Client: The target is an Smr domain-containing protein from Alphaproteobacteria: MRKLDLHDLTLEEAYDEFNEFINRAYSDNISKVEVITGKSGQIRREFPYWSENSHQIKYHEMSWHGGSFVIKIEKKF

The starting minibinder is: SDFSRYSVGELEAIVEALAKSDARDLPAYRAYAVELRDHLRAMSQTGPEGERERYFEALLQILDLIDDYNDRIAALQ

Backbone model:
């Protein structure tokens, strides 16, 4: 599963890297990815909103350890 | 919920059985899968620590199955 680690980035950097990563996964027809946010902090709090606002994300689920999200990417047609 | 009496191994077996089923009554299978999803999601976050990852992996599987049911129901419209 492709992974992106955002935990050490600024909020602005994390948002930009998140969008770029999702767009690449969609272009490549990758069905699921993992995004590492950490268990707390502003990136962790903002991530659900970024995911819900992305046209390329079908759903997200917080991992069992709380420090990442598994994301289902929409199929490219 | 009826699901609270099952072990994680039994729930994994139920998810596998659903995946192999013909699911002739799609709305009923979807309704059952949705209840199972809610249980697996809860247990992945609050269940015994040694089992949370297994609950989470089962959750990802049931989410894919629900997507399949949704697509098949839509195709009948």
């Amino acid at each position: 599963m492709r992974k992106l680690d955002l935990h050490d980035l600024t909020l602005e950097e994390a948002y930009d890297e998140f969008n770029e990563f999702i767009n690449r996964a969609y272009s490549d027809n990758i069905s699921k990815v993992e995004v590492i946010t950490g268990k707390s902090g502003q990136i962790r709090r903002e991530f659900p909103y970024w995911s819900e606002n992305s046209h390329q994300i079908k759903y997200h689920e917080m991992s069992w350890h709380g420090g990442s999200f598994v994301i289902k990417i929409e199929k490219k047609f | 919920s009826d699901f609270s009496r099952y072990s994680v191994g039994e729930l994994e077996a139920i998810v596998e059985a659903l995946a192999k089923s013909d699911a002739r009554d799609l709305p009923a299978y979807r309704a059952y899968a949705v209840e199972l999803r809610d249980h697996l999601r809860a247990m992945s976050q609050t269940g015994p620590e040694g089992e949370r990852e297994r609950y989470f992996e089962a959750l990802l599987q049931i989410l894919d199955l629900i997507d399949d049911y949704n697509d098949r129901i839509a195709a009948l419209q």

Every structure and binding outcome here is a prediction, with no measurement behind it.

What happens to binding in the binder's R41->Y/L59->K/D67->W variant?

Consultant: It likely goes down sharply. In the starting binder, R41 on helix 2 forms a salt bridge with target E61, while L59 and D67 on helix 3 rest against target E61 and K58, respectively. The variant has no reliable modelled placement. Losing two charges that complement the target may be responsible, but this step cannot separate the three mutations. The start remains our working design.

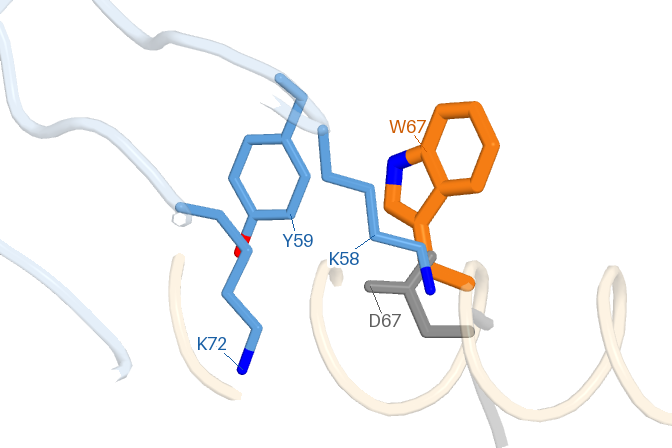
D67->W near target K58, Y59 and K72, with the old side chain gray, the new one orange and target residues blue. The close-ups each come from a single predicted structure, whose polar contacts are dashed; the text follows the consensus of the predictions, so the two can differ.

Client: How does E53->D look for binding?

Consultant: Poor; predicted binding deteriorates greatly. Binder E53, on helix 3, lies against W64 in a target loop. The shorter aspartate hydrogen-bonds to that tryptophan instead, but binder F56 loses contact with it, and binder Q45 loses its hydrogen bond to the target's S63 backbone. Keeping the charge is apparently not enough.

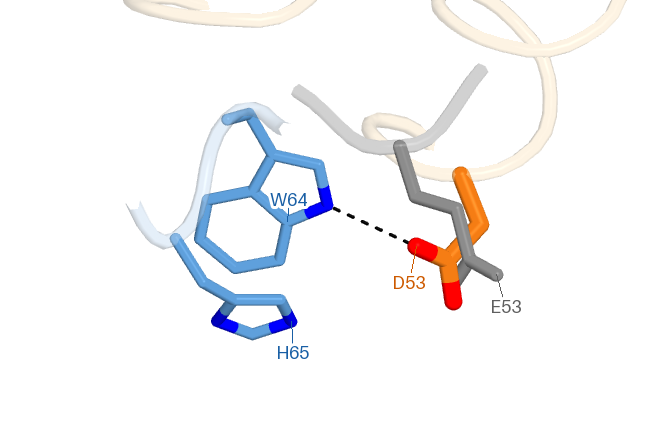
E53->D beside target W64 and H65.

Client: Does R52->T/F56->W bind the target more tightly than the working design?

Consultant: No; modelled binding is weaker. On helix 3, binder R52 leans on target W64, which threonine hardly reaches. Binder F56 nestles against target M62, S63, W64 and V70; tryptophan keeps the last three and hydrogen-bonds to the M62 backbone. Binder D71 gains a salt bridge to target K75, but binder D64 loses its hydrogen bond to target Y59. The gains seem not to cover the losses.

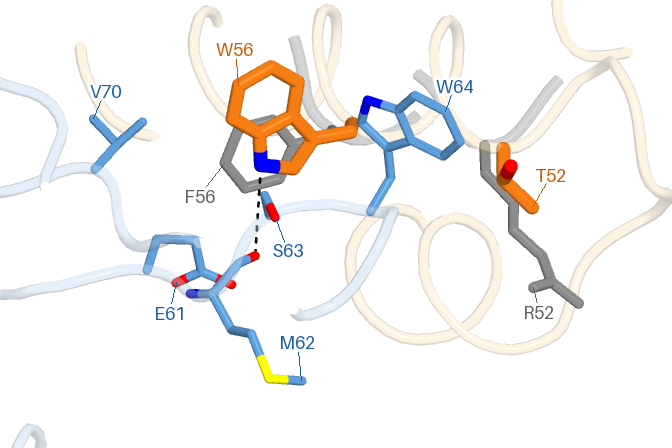
R52->T/F56->W with target E61, M62, S63, W64 and V70.

Client: Can I order R41->A without worrying about losing binding?

Consultant: No, binding likely drops steeply. Alanine only grazes target E61, where arginine makes a salt bridge. As a lone mutation, it suggests that the long, positive side chain matters in its own right.

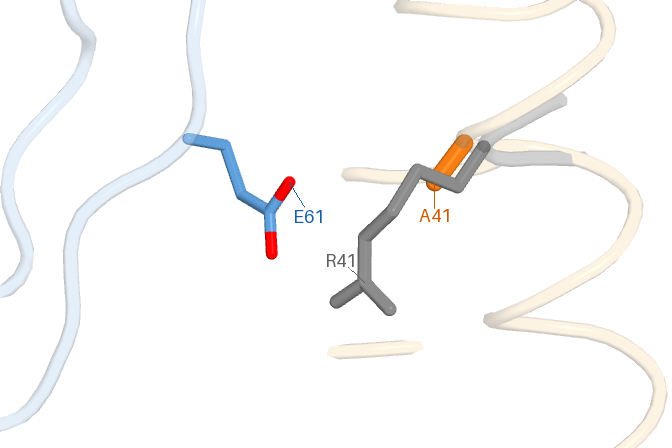
R41->A opposite target E61.

Client: True or false: relative to the working design, R52->F/E53->I/D64->Y would favor binding.

Consultant: False; it is predicted to disfavor binding heavily. Binder R52 and E53 normally touch target W64, while binder D64, on helix 3, pairs with target K32 and K72 and hydrogen-bonds to target Y59. No dependable complex emerges for the variant. Removing an acid from two lysines is plausibly costly, though the other mutations may contribute.

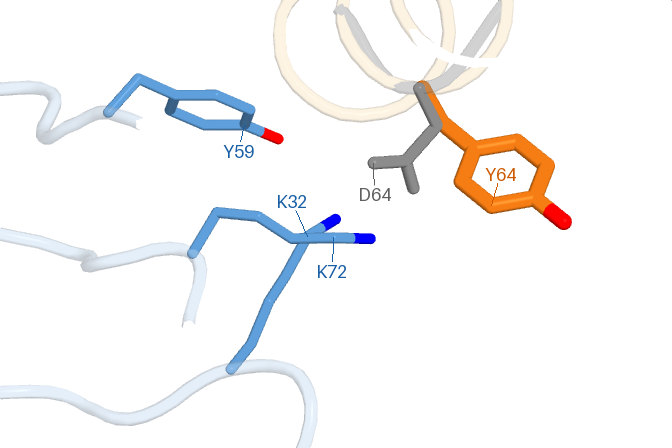
D64->Y, laid onto the working design's pose, near target K32, Y59 and K72.

Client: My colleague thinks R52->V/F56->H binds more poorly than the working design. Is that true?

Consultant: Yes, far more poorly in the predictions. Valine still touches target W64, but histidine keeps only target S63 and W64 from the phenylalanine's contacts, giving up M62 and V70. Binder Q45 also loses its backbone hydrogen bond, although binder L60 now reaches target E61. A smaller, more polar ring may suit this largely hydrophobic patch less well.

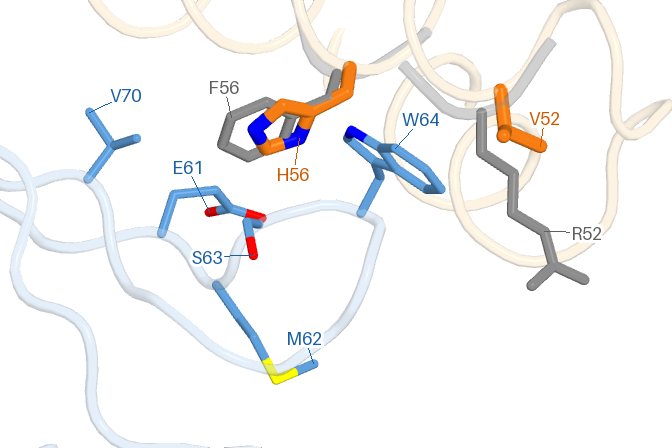
R52->V/F56->H with target E61, M62, S63, W64 and V70.

Client: What happens to binding with A42->R?

Consultant: It likely stays put. Neither alanine nor arginine at this helix 2 position makes a lasting target contact, so the extra charge seems to find no partner. The mutation is not kept.

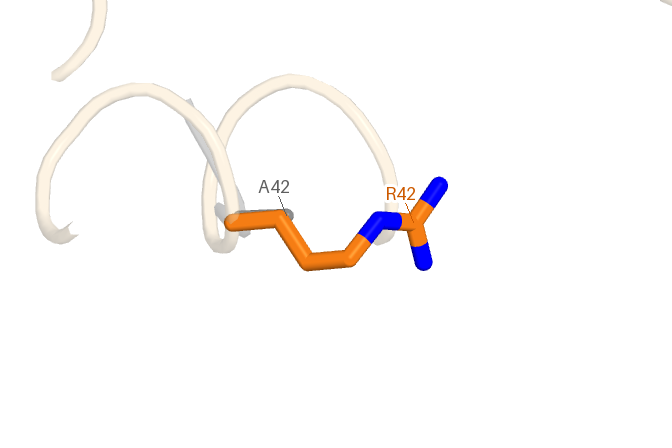
A42->R, with no target residue close enough to draw.

Client: How does R41->N look?

Consultant: Poor; computed binding falls a long way. The salt bridge to target E61 needs a positive charge, and with asparagine the binder's placement becomes uncertain. A short, neutral amide appears no substitute, despite being polar.

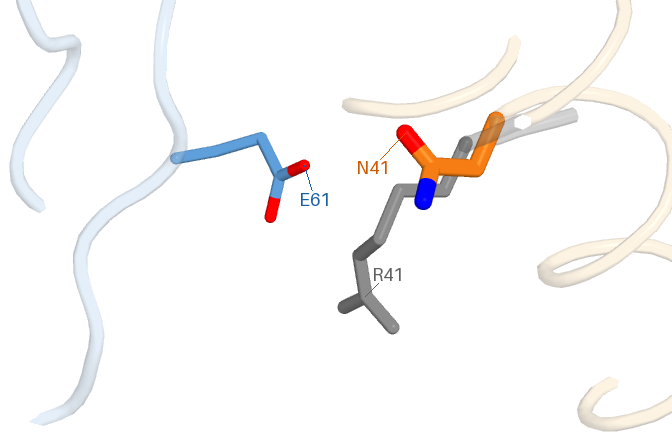
R41->N near target E61.

Client: Does P27->E/L63->I bind more tightly than the working design?

Consultant: No, predicted binding is essentially unchanged. Binder position 27, on helix 2, stays off the target. On helix 3, isoleucine sits against target Y59 and E61 just as the similarly sized leucine does, and binder L60 picks up target E61. Neither mutation is carried forward.

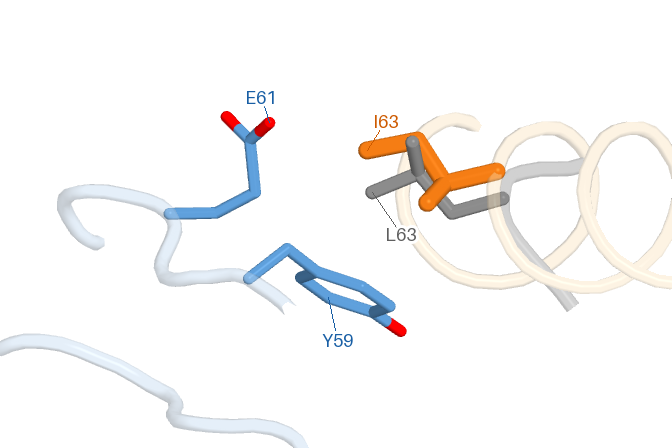
L63->I beside target Y59 and E61.

Client: Can I order R41->D/Q45->R/L63->M without risking binding?

Consultant: No, binding likely drops a great deal. Binder D41 puts a negative charge near target E61, where arginine supplied a positive one. The new R45 on helix 2 takes over that salt bridge and hydrogen-bonds to the target backbone at M62 as well as S63. Binder M63 keeps target Y59 but loses E61. Relocating the bridge does not rescue this combination, perhaps because the acids repel.

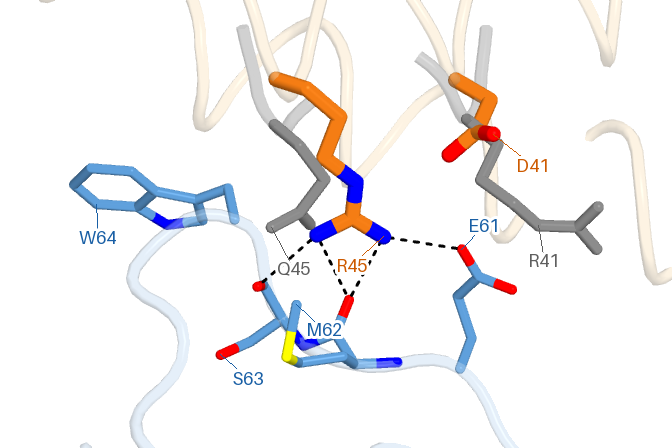
R41->D/Q45->R with target E61, M62, S63 and W64.

Client: True or false: E51->D/L63->A would favor binding over the working design.

Consultant: True, as modelled, and both mutations join the working design. Binder position 51, on helix 3, has no stable target contact either way. Alanine at 63 keeps target Y59 and releases E61, which binder L60 now touches. Less bulk may let the helix settle better, but neither mutation is tested alone, and that L60 contact also appears in variants that do not improve.

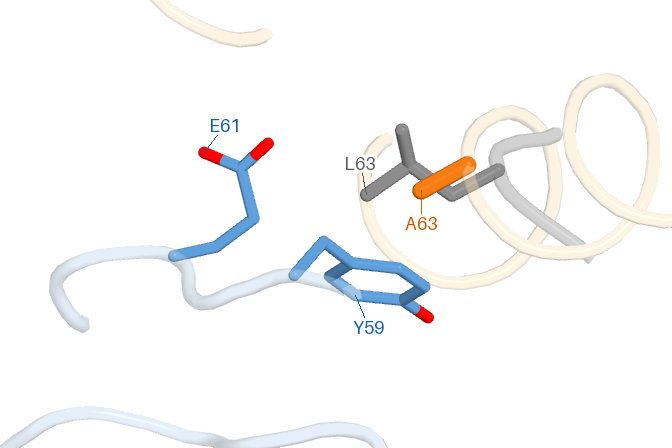
L63->A beside target Y59 and E61.

Client: Is my colleague right that A63->V/D71->H binds more poorly than this working design?

Consultant: Yes, expected binding is much weaker. Valine adds target E61 to alanine's contact with Y59. Farther along helix 3, histidine removes binder D71's salt bridge to target K58, and binder D67 loses its bridge to target K72. The lost charge pairs are a plausible cause, though added bulk may matter too.

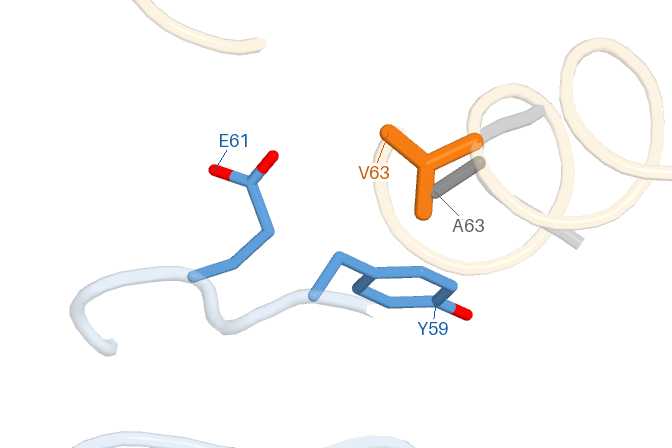
A63->V next to target Y59 and E61.

Client: What happens to binding in the E53->V/D67->K variant?

Consultant: It likely plunges. In the working design, binder E53 touches target W64, and binder D67 bridges target K58 and K72. The variant yields no trustworthy arrangement. A lysine facing two lysines would presumably be repelled, although the valine's share is unknown.

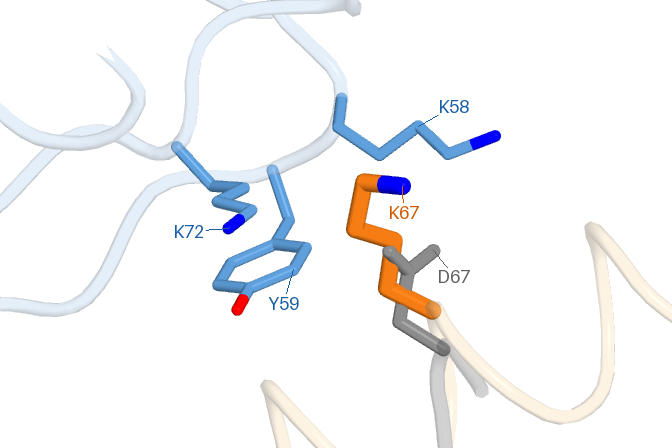
D67->K near target K58, Y59 and K72.

Client: How does R41->H/F56->L look for binding?

Consultant: Poor; predicted binding deteriorates severely. Binder R41 pairs with target E61, and binder F56 spans target E61 through W64 plus V70; with both replaced, the binder cannot be placed reliably. Histidine is mostly uncharged and leucine lacks a broad ring, so either could hurt.

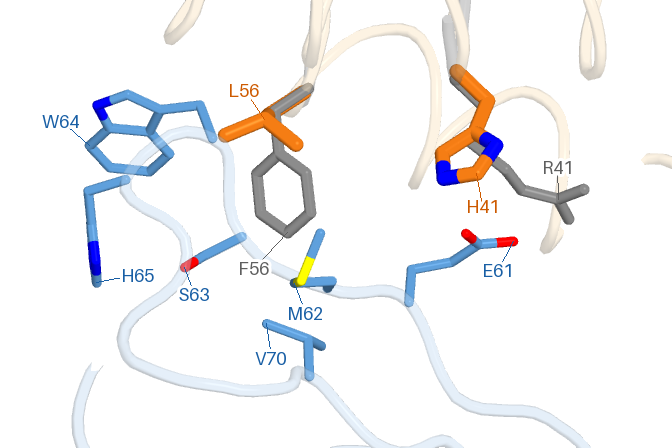
R41->H/F56->L, laid onto the working design's pose, with target E61 through H65 and V70.

Client: Does Q45->N bind more tightly than the working design?

Consultant: No; computed binding is far weaker. Binder Q45 lies against target M62 and hydrogen-bonds to the S63 backbone, whereas asparagine merely brushes M62. Binder D64 gains a backbone hydrogen bond with target Y59, and binder D67 gains contact with that tyrosine but loses its bridge to target K72. The amide seems to need glutamine's extra carbon for reach.

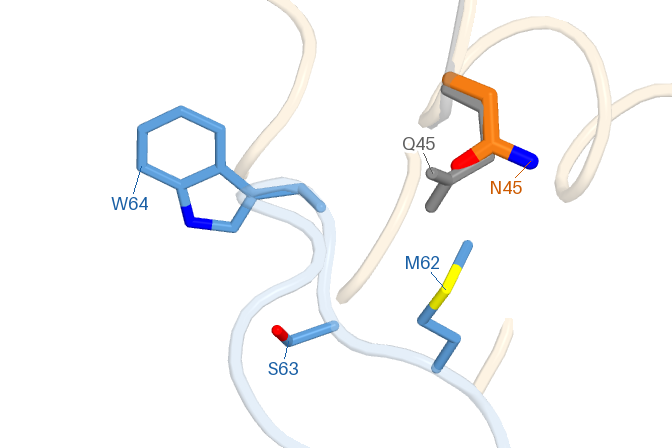
Q45->N beside target M62, S63 and W64.

Client: Can I order R41->G/L60->F without worrying about binding?

Consultant: No, a large drop is likely. Glycine leaves no side chain to pair with target E61. Binder L60, on helix 3, fits against target E61 and V70, where phenylalanine might crowd. With no convincing bound model and both changed together, that crowding remains a guess.

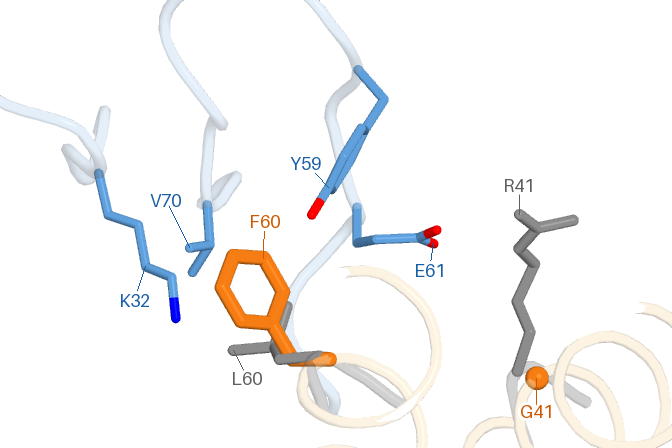
R41->G/L60->F with target K32, Y59, E61 and V70.

Client: True or false: relative to the working design, I62->V would favor binding.

Consultant: True, according to the prediction, and it is carried forward. This helix 3 side chain shrinks by one carbon, but neither version steadily touches the target, so the contacts do not explain the gain.

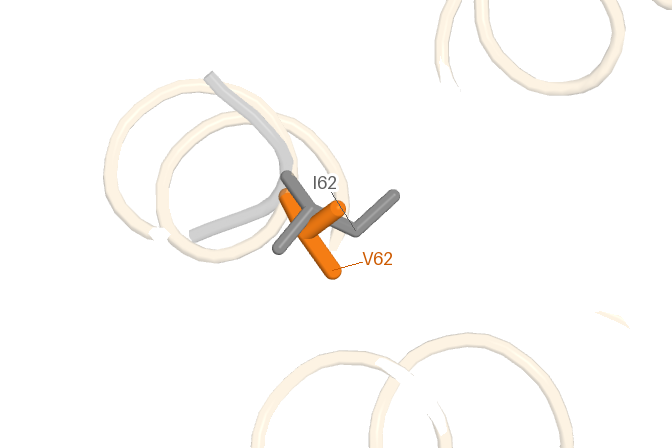
I62->V, with no target residue near enough to show.

Client: My colleague expects A13->R/E57->L/N70->D to bind more poorly. What is your opinion?

Consultant: It is predicted to bind more strongly, and all three mutations enter the working design. Binder positions 13, on helix 1, and 57 and 70, on helix 3, make no persistent target contact before or after. Binder D67 gains contact with target Y59, but that also happens with Q45->N, so the cause is unclear.

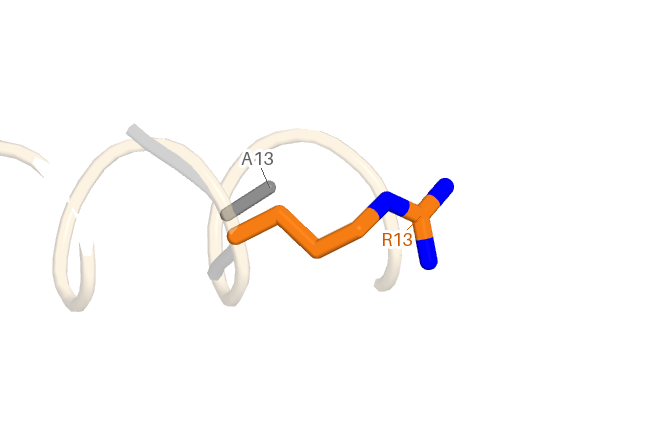
A13->R, with no target residue within drawing range.

Client: What happens to binding with R41->S?

Consultant: It likely goes down, so arginine stays. Serine scarcely reaches target E61 and cannot form the salt bridge. As with the other replacements here, the missing length and positive charge are the probable reason.

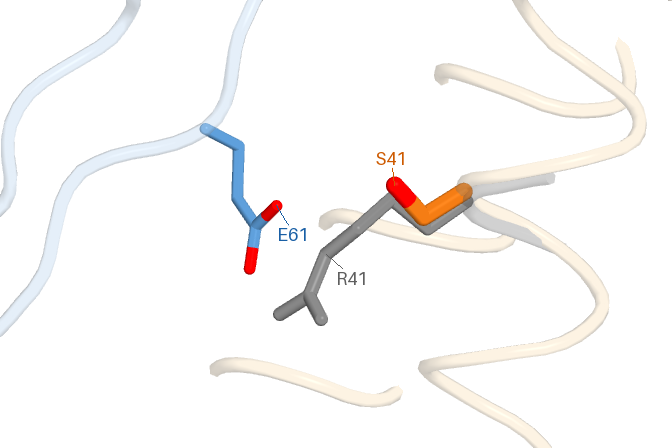
R41->S opposite target E61.

Client: Which design comes out best overall?

Consultant: The one carrying A13->R/E51->D/E57->L/I62->V/L63->A/N70->D, predicted to bind far better than the start, with a confidently modelled interface: SDFSRYSVGELERIVEALAKSDARDLPAYRAYAVELRDHLRAMSQTGPEGDRERYFLALLQVADLIDDYDDRIAALQ

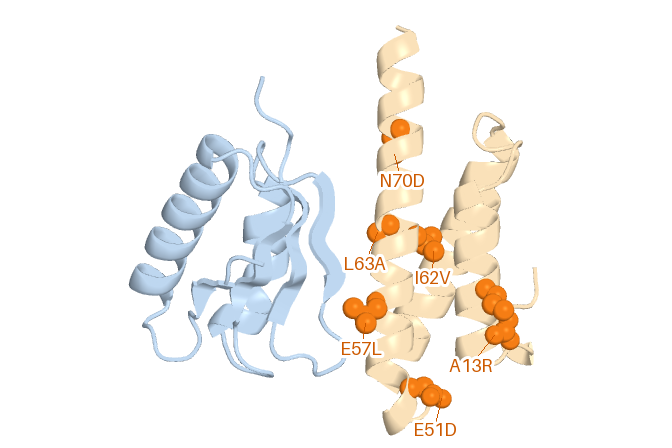
The final complex, with the target pale blue, the binder pale orange and side chains that differ from the start as orange spheres.

Client: What does this target want from a binder?

Consultant: The predictions favor two long polar side chains on binder helix 2: R41 to pair with E61 on a target strand, and Q45 to reach the target's S63 backbone. On helix 3, they favor F56 against target M62, W64 and V70, with binder R52 and E53 beside that tryptophan. Binder L59 and L60 cover target E61, the latter also touching V70. They also favor acids at binder 64, 67 and 71, facing target K32, K58 and K72, while alanine at binder 63 suffices against target Y59.

They argue against replacing binder R41, shortening Q45 or E53 and, on the less direct evidence of combined mutations, swapping F56 or removing those acids. The predicted gains come from steps that leave these contacts in place and mostly change residues outside the interface.